The target was an ASCH domain-containing protein from Campylobacterota, with this sequence: MLYKVKAKFHEDLLKEFFKKLTDGTIENQKPDGLEMINSMKKAKIVEANSVAWYEQCFCETPLNHERTTVYDRYFTEFETTLVDEAKDDIIGDSFWEYMEVL

Its site, a patch of loops, strands and helices, faced a 93-residue minibinder that began as: MKEYLEELIKEIEKFYEENKDKMSEEDLEDFKYLYQSLVNFAKMVKDDPKLAVSNFQALINYYFSGFKQPIFSEIKKIFEKKLEEMKAYAASN

Predicted complex (target, then binder):
């Protein structure tokens, strides 16, 4: 299933988050590690301290494994909406590029 | 489309019963994620054959891109055969 996601990020934890995104910690997590990395590479900063993206998830509760193992430490105020397809409708600066320069 | 997925669930349950003694602990854990997701997908599938095919293809790509153990090559063939049956149905409707 595909979800449109919006969440607020903790600025002071992004350096730690980016380390996990790039050092193999998240990448090697099954089944969702690669999808989380791909999702973060496409994520956009849409408001002050808010980011939005599209993510594939097949959990019974949307993004439950991703949230409990990784995302809930770095994000708050999760909004998930089931969608049929990803759209080119998320406008903002790259979240990945933002984290890269911290 | 739900009928195709319920048939696949039964085929995968049979594969598990026939092959579980050949599965490592890692194989069993990965199989559990795949199985639980297939069951959930079958519950959520909409009555839209083309969308169901597209979403099922996405499920296959999601799991089998990371599950590279030899036993998952056999499981993938079972999933892909079912996908082709679903594609054939969707093309007729």
């Amino acid at each position: 299933m595909l979800y449109k996601v919006k969440a607020k990020f903790h600025e002071d934890l992004l350096k730690e988050f980016f380390k996990k995104l790039t050092d193999g910690t998240i990448e090697n997590q099954k089944p969702d590690g690669l999808e989380m990395i791909n999702s973060m590479k496409k994520a956009k900063i849409v408001e002050a301290n808010s980011v939005a993206w599209y993510e594939q998830c097949f959990c019974e509760t949307p993004l439950n494994h991703e949230r409990t193992t990784v995302y809930d430490r770095y994000f708050t105020e999760f909004e998930t909406t089931l969608v049929d397809e990803a759209k080119d409708d998320i406008i903002g600066d790259s979240f990945w590029e933002y984290m890269e320069v911290l | 489309m739900k009928e195709y997925l319920e048939e696949l669930i039964k085929e995968i349950e049979k594969f598990y019963e026939e092959n579980k003694d050949k599965m490592s602990e890692e194989d069993l854990e990965d199989f559990k994620y795949l199985y639980q997701s297939l069951v959930n997908f079958a519950k959520m599938v909409k009555d839209d054959p083309k969308l169901a095919v597209s979403n099922f293809q996405a499920l296959i790509n999601y799991y089998f891109s990371g599950f590279k153990q030899p036993i998952f090559s056999e499981i993938k063939k079972i999933f892909e055969k079912k996908l082709e049956e679903m594609k054939a149905y969707a093309a007729s409707n």

All structures were computed, and every change in binding reflects a prediction about the variant's interface, not a measurement.

At the outset, target P31 and F58 lay against a cluster formed by binder Y33 and F41 from helix 2 and L59, Y62 and Y63 from helix 3. Binder N40 hydrogen-bonded to the target backbone, and binder F41 and M44 covered target M1. Salt bridges joined binder E26 and D30 to target K30, and binder K46 to target D84. This design was the first reference. All mutations were made in the binder, and were carried forward only when a mutant surpassed the reference and replaced it.

Together, D30E in helix 2 and Y62H in helix 3 were predicted to impair binding severely. D30 had paired with target K30, while Y62 had spanned target P31, D32, E35, Q56 and F58. The mutant could not be placed reliably on the target, so its contacts offered no explanation.

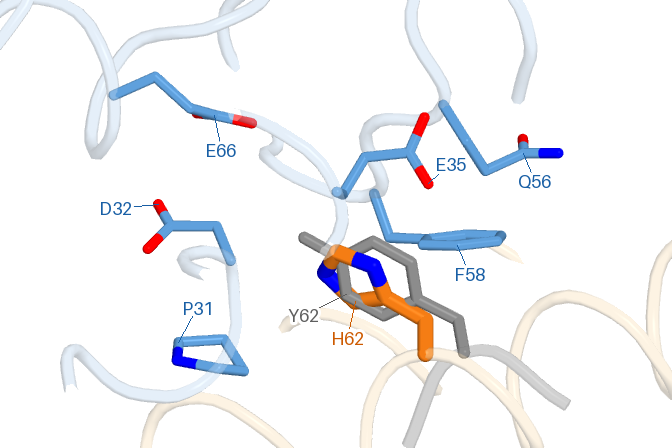
Y62H beside target P31, E35 and F58, with the old side chain gray, the new one orange and target residues blue. These views use one predicted model apiece and draw its polar contacts as dashes; the description keeps to bonds found in a majority of the models.

N40R with M44V, both in helix 2, was predicted to weaken binding. Arginine kept the hydrogen bond to the backbone of target F58 but lost that to C59, and valine still touched target M1. Either the long arginine or the shorter valine may have fitted less well.

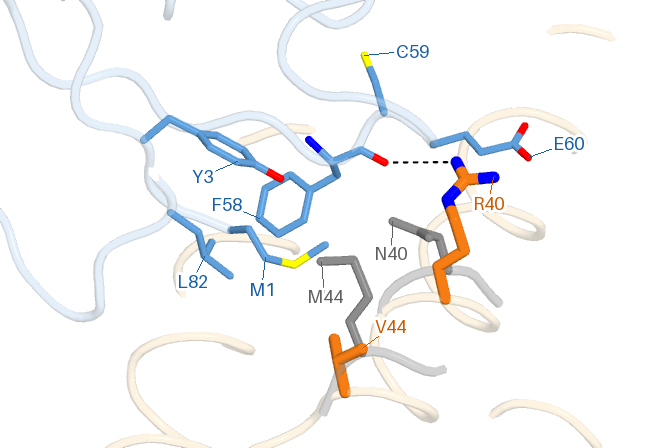
N40R and M44V near target M1, F58, C59 and E60.

Y33H with N40T left predicted binding about the same. Histidine stayed on target P31 and also reached H65. Threonine kept contact with target E60 but gave up both backbone hydrogen bonds, a loss perhaps offset by a new one from binder S37 to the backbone of target F58.

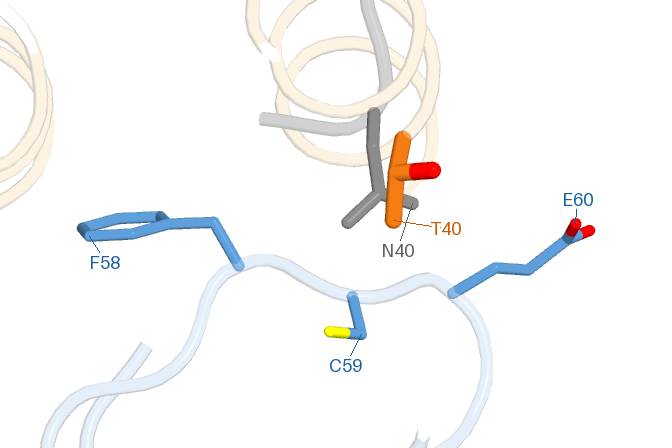
N40T beside target F58, C59 and E60.

Pairing N40T with the loop mutation K68S also made little difference to predicted binding. Threonine again lacked the backbone hydrogen bonds, and neither residue at 68 engaged the target steadily. Binder Y63 also left target F58, and binder F67 left target K30. The asparagine's hydrogen bonds thus appeared dispensable.

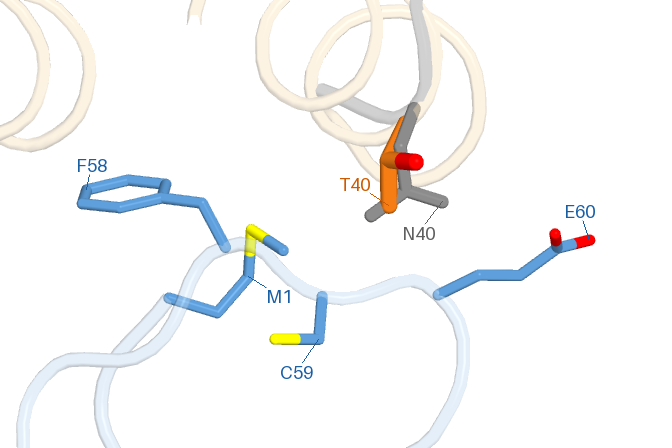
N40T near target M1, F58, C59 and E60.

S37L, in helix 2, was predicted to impair binding. Serine had only grazed target F58, whereas leucine rested against it, but binder Y63 lost its contacts with target P31 and F58. The larger side chain probably crowded a neighbor out of the interface.

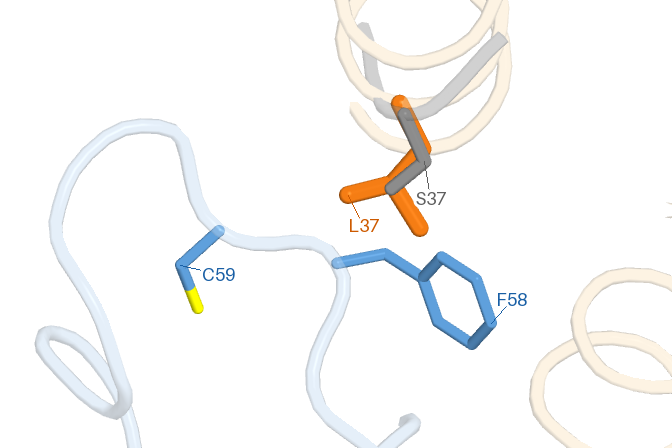
S37L beside target F58 and C59.

The combination of Y33F and G66A was predicted to strengthen binding. Phenylalanine retained target P31 and added H65. In helix 3, alanine settled against target P31, where glycine had merely brushed K30. Alanine also favors a helix more than glycine does, though the two mutations' contributions could not be separated. This mutant became the reference.

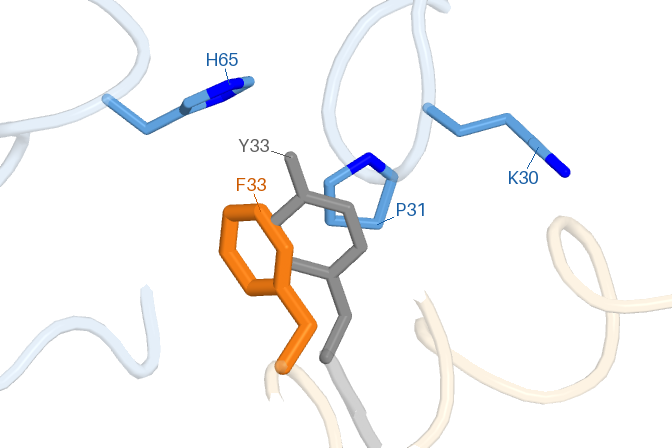
Y33F near target K30, P31 and H65.

For N40Y with Y62R, the prediction was much weaker binding. Tyrosine at 40 touched target M1, C59 and E60, trading the original backbone hydrogen bonds for one to E60. Arginine formed a salt bridge with target E35 and a hydrogen bond to the Q56 backbone, but left D32 and F58. New polar bonds may have been a poor exchange for covering that phenylalanine.

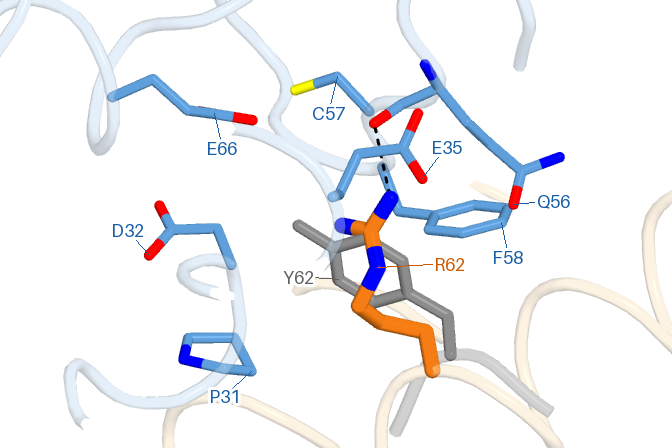
Y62R among target P31, D32, E35, Q56 and F58.

S37W with M44Y was predicted to weaken binding greatly. Tryptophan spread over target P31, F58 and C59, but binder Y63 lost its contacts as it had with leucine, again suggesting crowding. Tyrosine at 44 found no stable partner, and target M1 lost contact with both this position and binder F41.

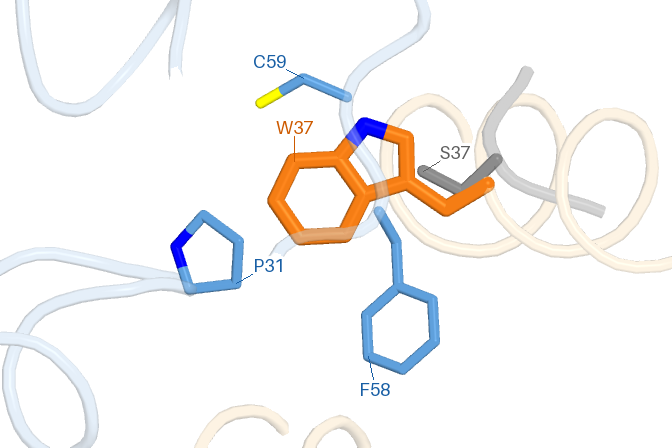
S37W beside target P31, F58 and C59.

A66F was predicted to impair binding. Alanine had touched only target P31, while phenylalanine also reached Q29, K30 and L34. The adjacent binder F67 lost target P31, however, so the ring may have been too bulky to share this loop with its neighbor.

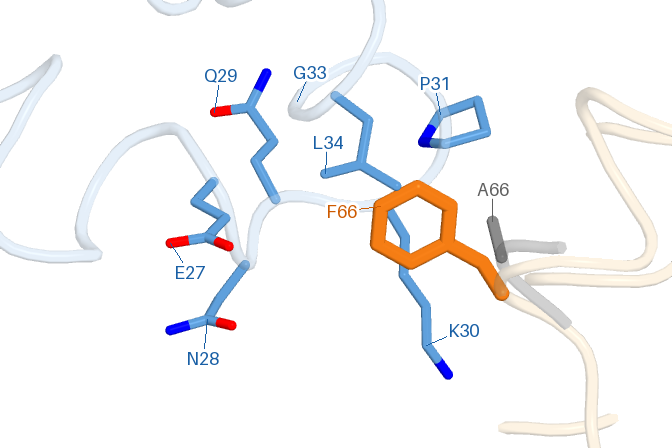
A66F near target Q29, K30, P31 and L34.

Weaker binding was predicted for the loop mutation K46Q combined with L59V in helix 3. Glutamine, being neutral, lost the salt bridge to target D84. Valine still met target F58, though with a shorter side chain, and binder N40 lost its backbone hydrogen bonds. Either mutation could have been responsible.

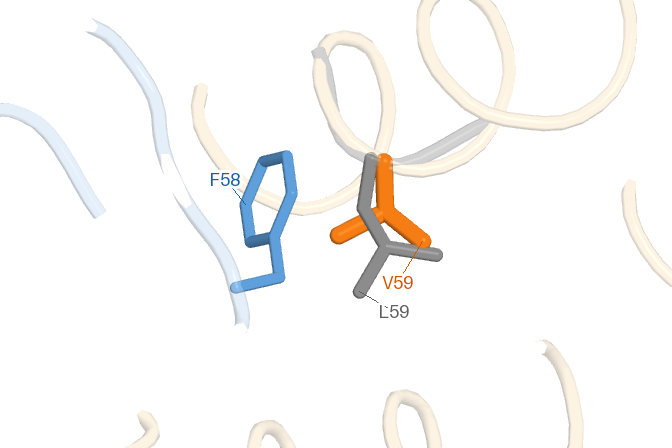
L59V beside target F58.

F67L, in the loop after helix 3, was predicted to weaken binding. Phenylalanine had covered target K30 and P31, but leucine reached only K30. Aromatic rings stack well against proline, which may explain why another hydrophobic residue did not suffice.

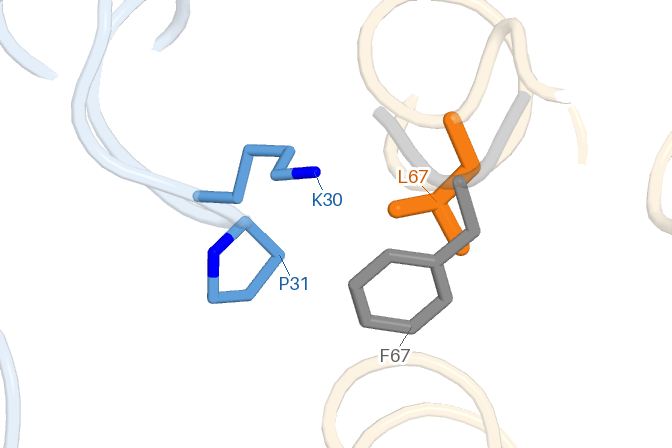
F67L beside target K30 and P31.

With F33V and the helix 3 mutation L51K, predicted binding was essentially unchanged. Valine lost target H65 and scarcely reached P31, and binder N40 lost its backbone hydrogen bonds. Lysine turned a simple contact with target D84 into a salt bridge, possibly compensating.

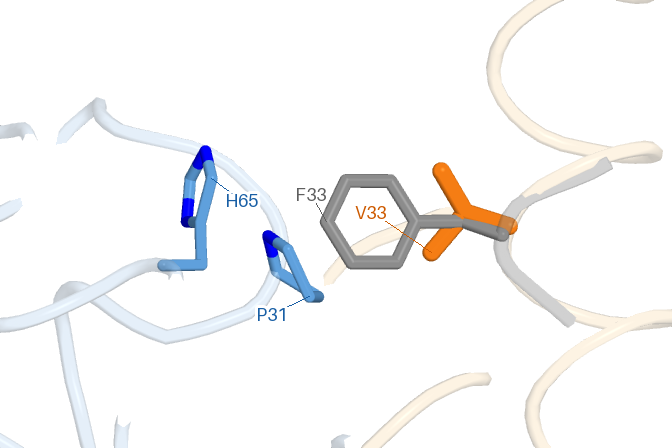
F33V near target P31 and H65.

Y62M alone was predicted to improve binding. Methionine kept the tyrosine's contacts with target E35, Q56 and F58 while releasing P31 and D32. Binder A58 now met target Q56, and binder A66 met target K30. A slimmer, flexible, nonpolar side chain may have let helix 3 settle closer while still covering target F58. Y62M joined the reference.

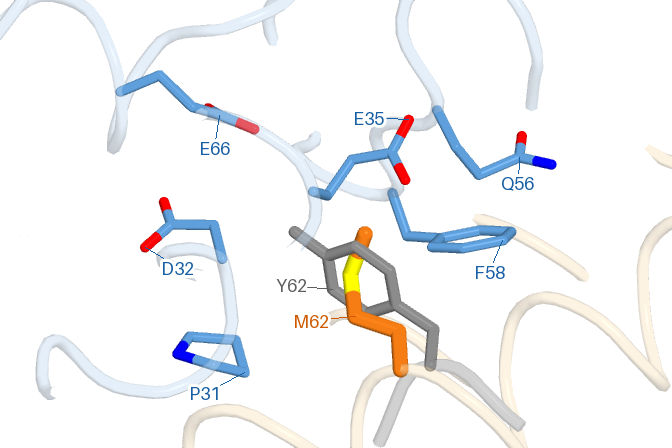
Y62M among target P31, D32, E35, Q56 and F58.

S37A with S54K, in helix 3, was predicted to strengthen binding further. Alanine, like serine, only skimmed target F58. S54 had lacked a steady partner, whereas lysine just reached target D84 and E85. Nearby contacts shifted, with binder N40 gaining packing against target C59 and binder M62 leaving target E35. Helix stabilization or attraction to the acidic pair could have contributed, but the contacts were too faint to decide. Both mutations were carried forward.

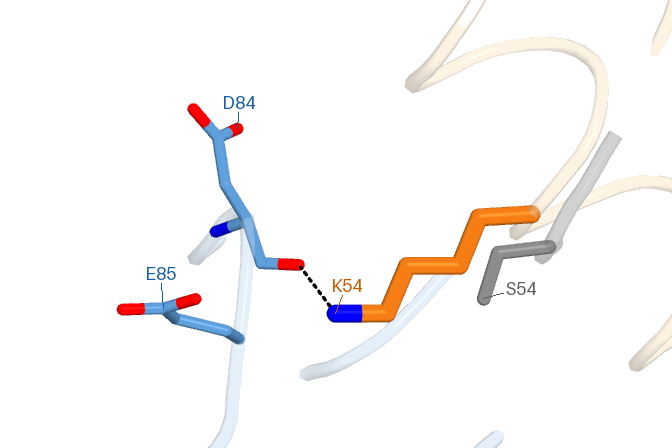
S54K near target D84 and E85.

A58Y, in helix 3, had no appreciable effect on predicted binding. Tyrosine preserved the contact with target Q56 and added packing and a hydrogen bond with E35. The bond may have done little more than replace those made with water.

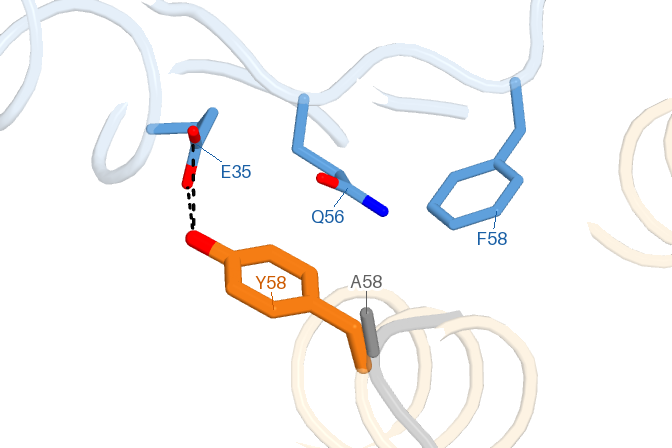
A58Y beside target E35, Q56 and F58.

F33H together with F67W was predicted to impair binding. Histidine held target P31 but lost H65, tryptophan held target K30 but lost P31, and binder A66 also left P31. Since histidine had been tolerated earlier, and F67L had lost the same proline contact, tryptophan seemed the likelier cause.

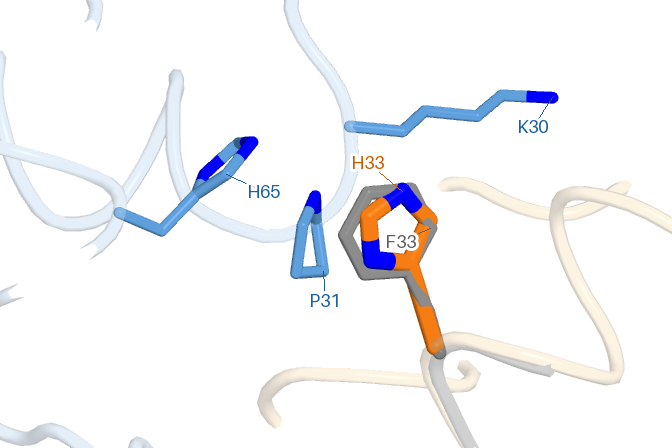
F33H near target K30, P31 and H65.

Y63F left predicted binding much as it was. The ring lay against target P31 and F58 with or without its hydroxyl, despite some rearrangement around binder M62. The ring therefore appeared to be the useful part of this residue.

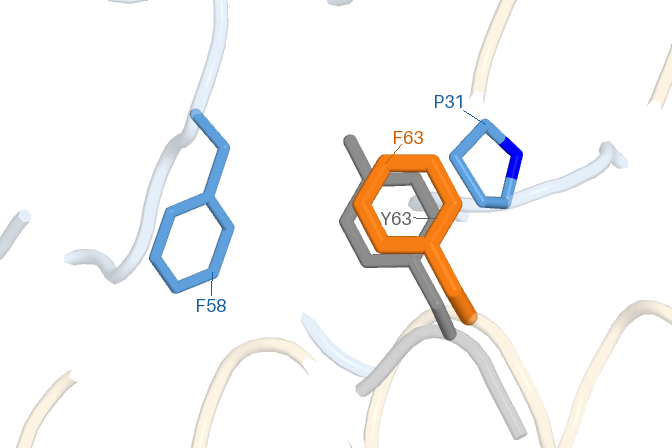
Y63F beside target P31 and F58.

F33L with L51R was predicted to weaken binding. Leucine lost target H65 and only brushed K30 and P31, while arginine added a salt bridge to the existing contact with target D84. The contacts did not explain why this pair fared worse than the similar F33V and L51K.

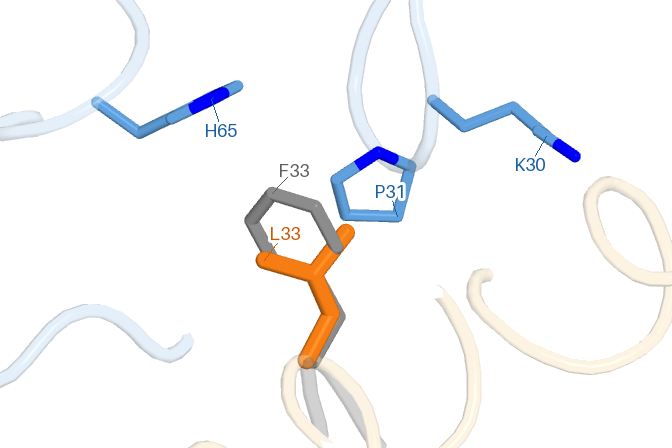
F33L near target K30, P31 and H65.

K46R with N55Q, in helix 3, was predicted to leave binding about level. Arginine formed a salt bridge with target D84, which lysine by then hardly reached, and glutamine touched target M1 as asparagine had. Restoring this salt bridge brought no evident gain.

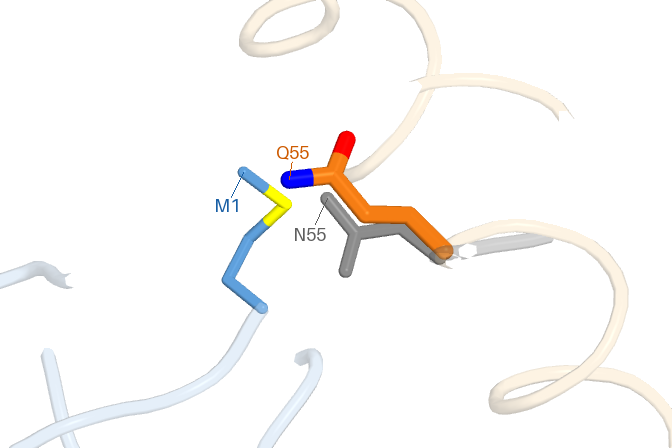
N55Q beside target M1.

The best design overall carried Y33F, S37A, S54K, Y62M and G66A. It had a confidently modelled interface and was predicted to bind far better than the starting design. Its sequence was: MKEYLEELIKEIEKFYEENKDKMSEEDLEDFKFLYQALVNFAKMVKDDPKLAVKNFQALINMYFSAFKQPIFSEIKKIFEKKLEEMKAYAASN

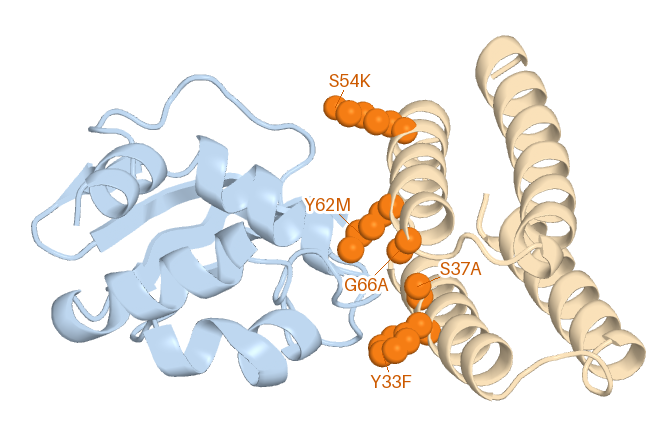
The final complex, with the target pale blue, the binder pale orange and side chains that differ from the start as orange spheres.

Taken together, the predictions favored a closely fitted hydrophobic surface over target P31 and F58, supplied by binder F33, F41, L59, M62, Y63, A66 and F67. Around it, binder E26 and D30 paired with target K30, and binder F41, M44 and N55 covered target M1. Single mutations supported methionine at 62, phenylalanine at 67 and either tyrosine or phenylalanine at 63. Small residues suited 37 and 66, while phenylalanine at 33 and lysine at 54 were favored only as members of pairs.

The predictions disfavored bulk at 37 or 66, replacement of F67 and, in double mutants, histidine or arginine at 62. Added hydrogen bonds and salt bridges to target E35 or D84 brought no net predicted benefit, and larger side chains fared poorly when their new contacts came at the expense of a neighboring ring on target P31 or F58.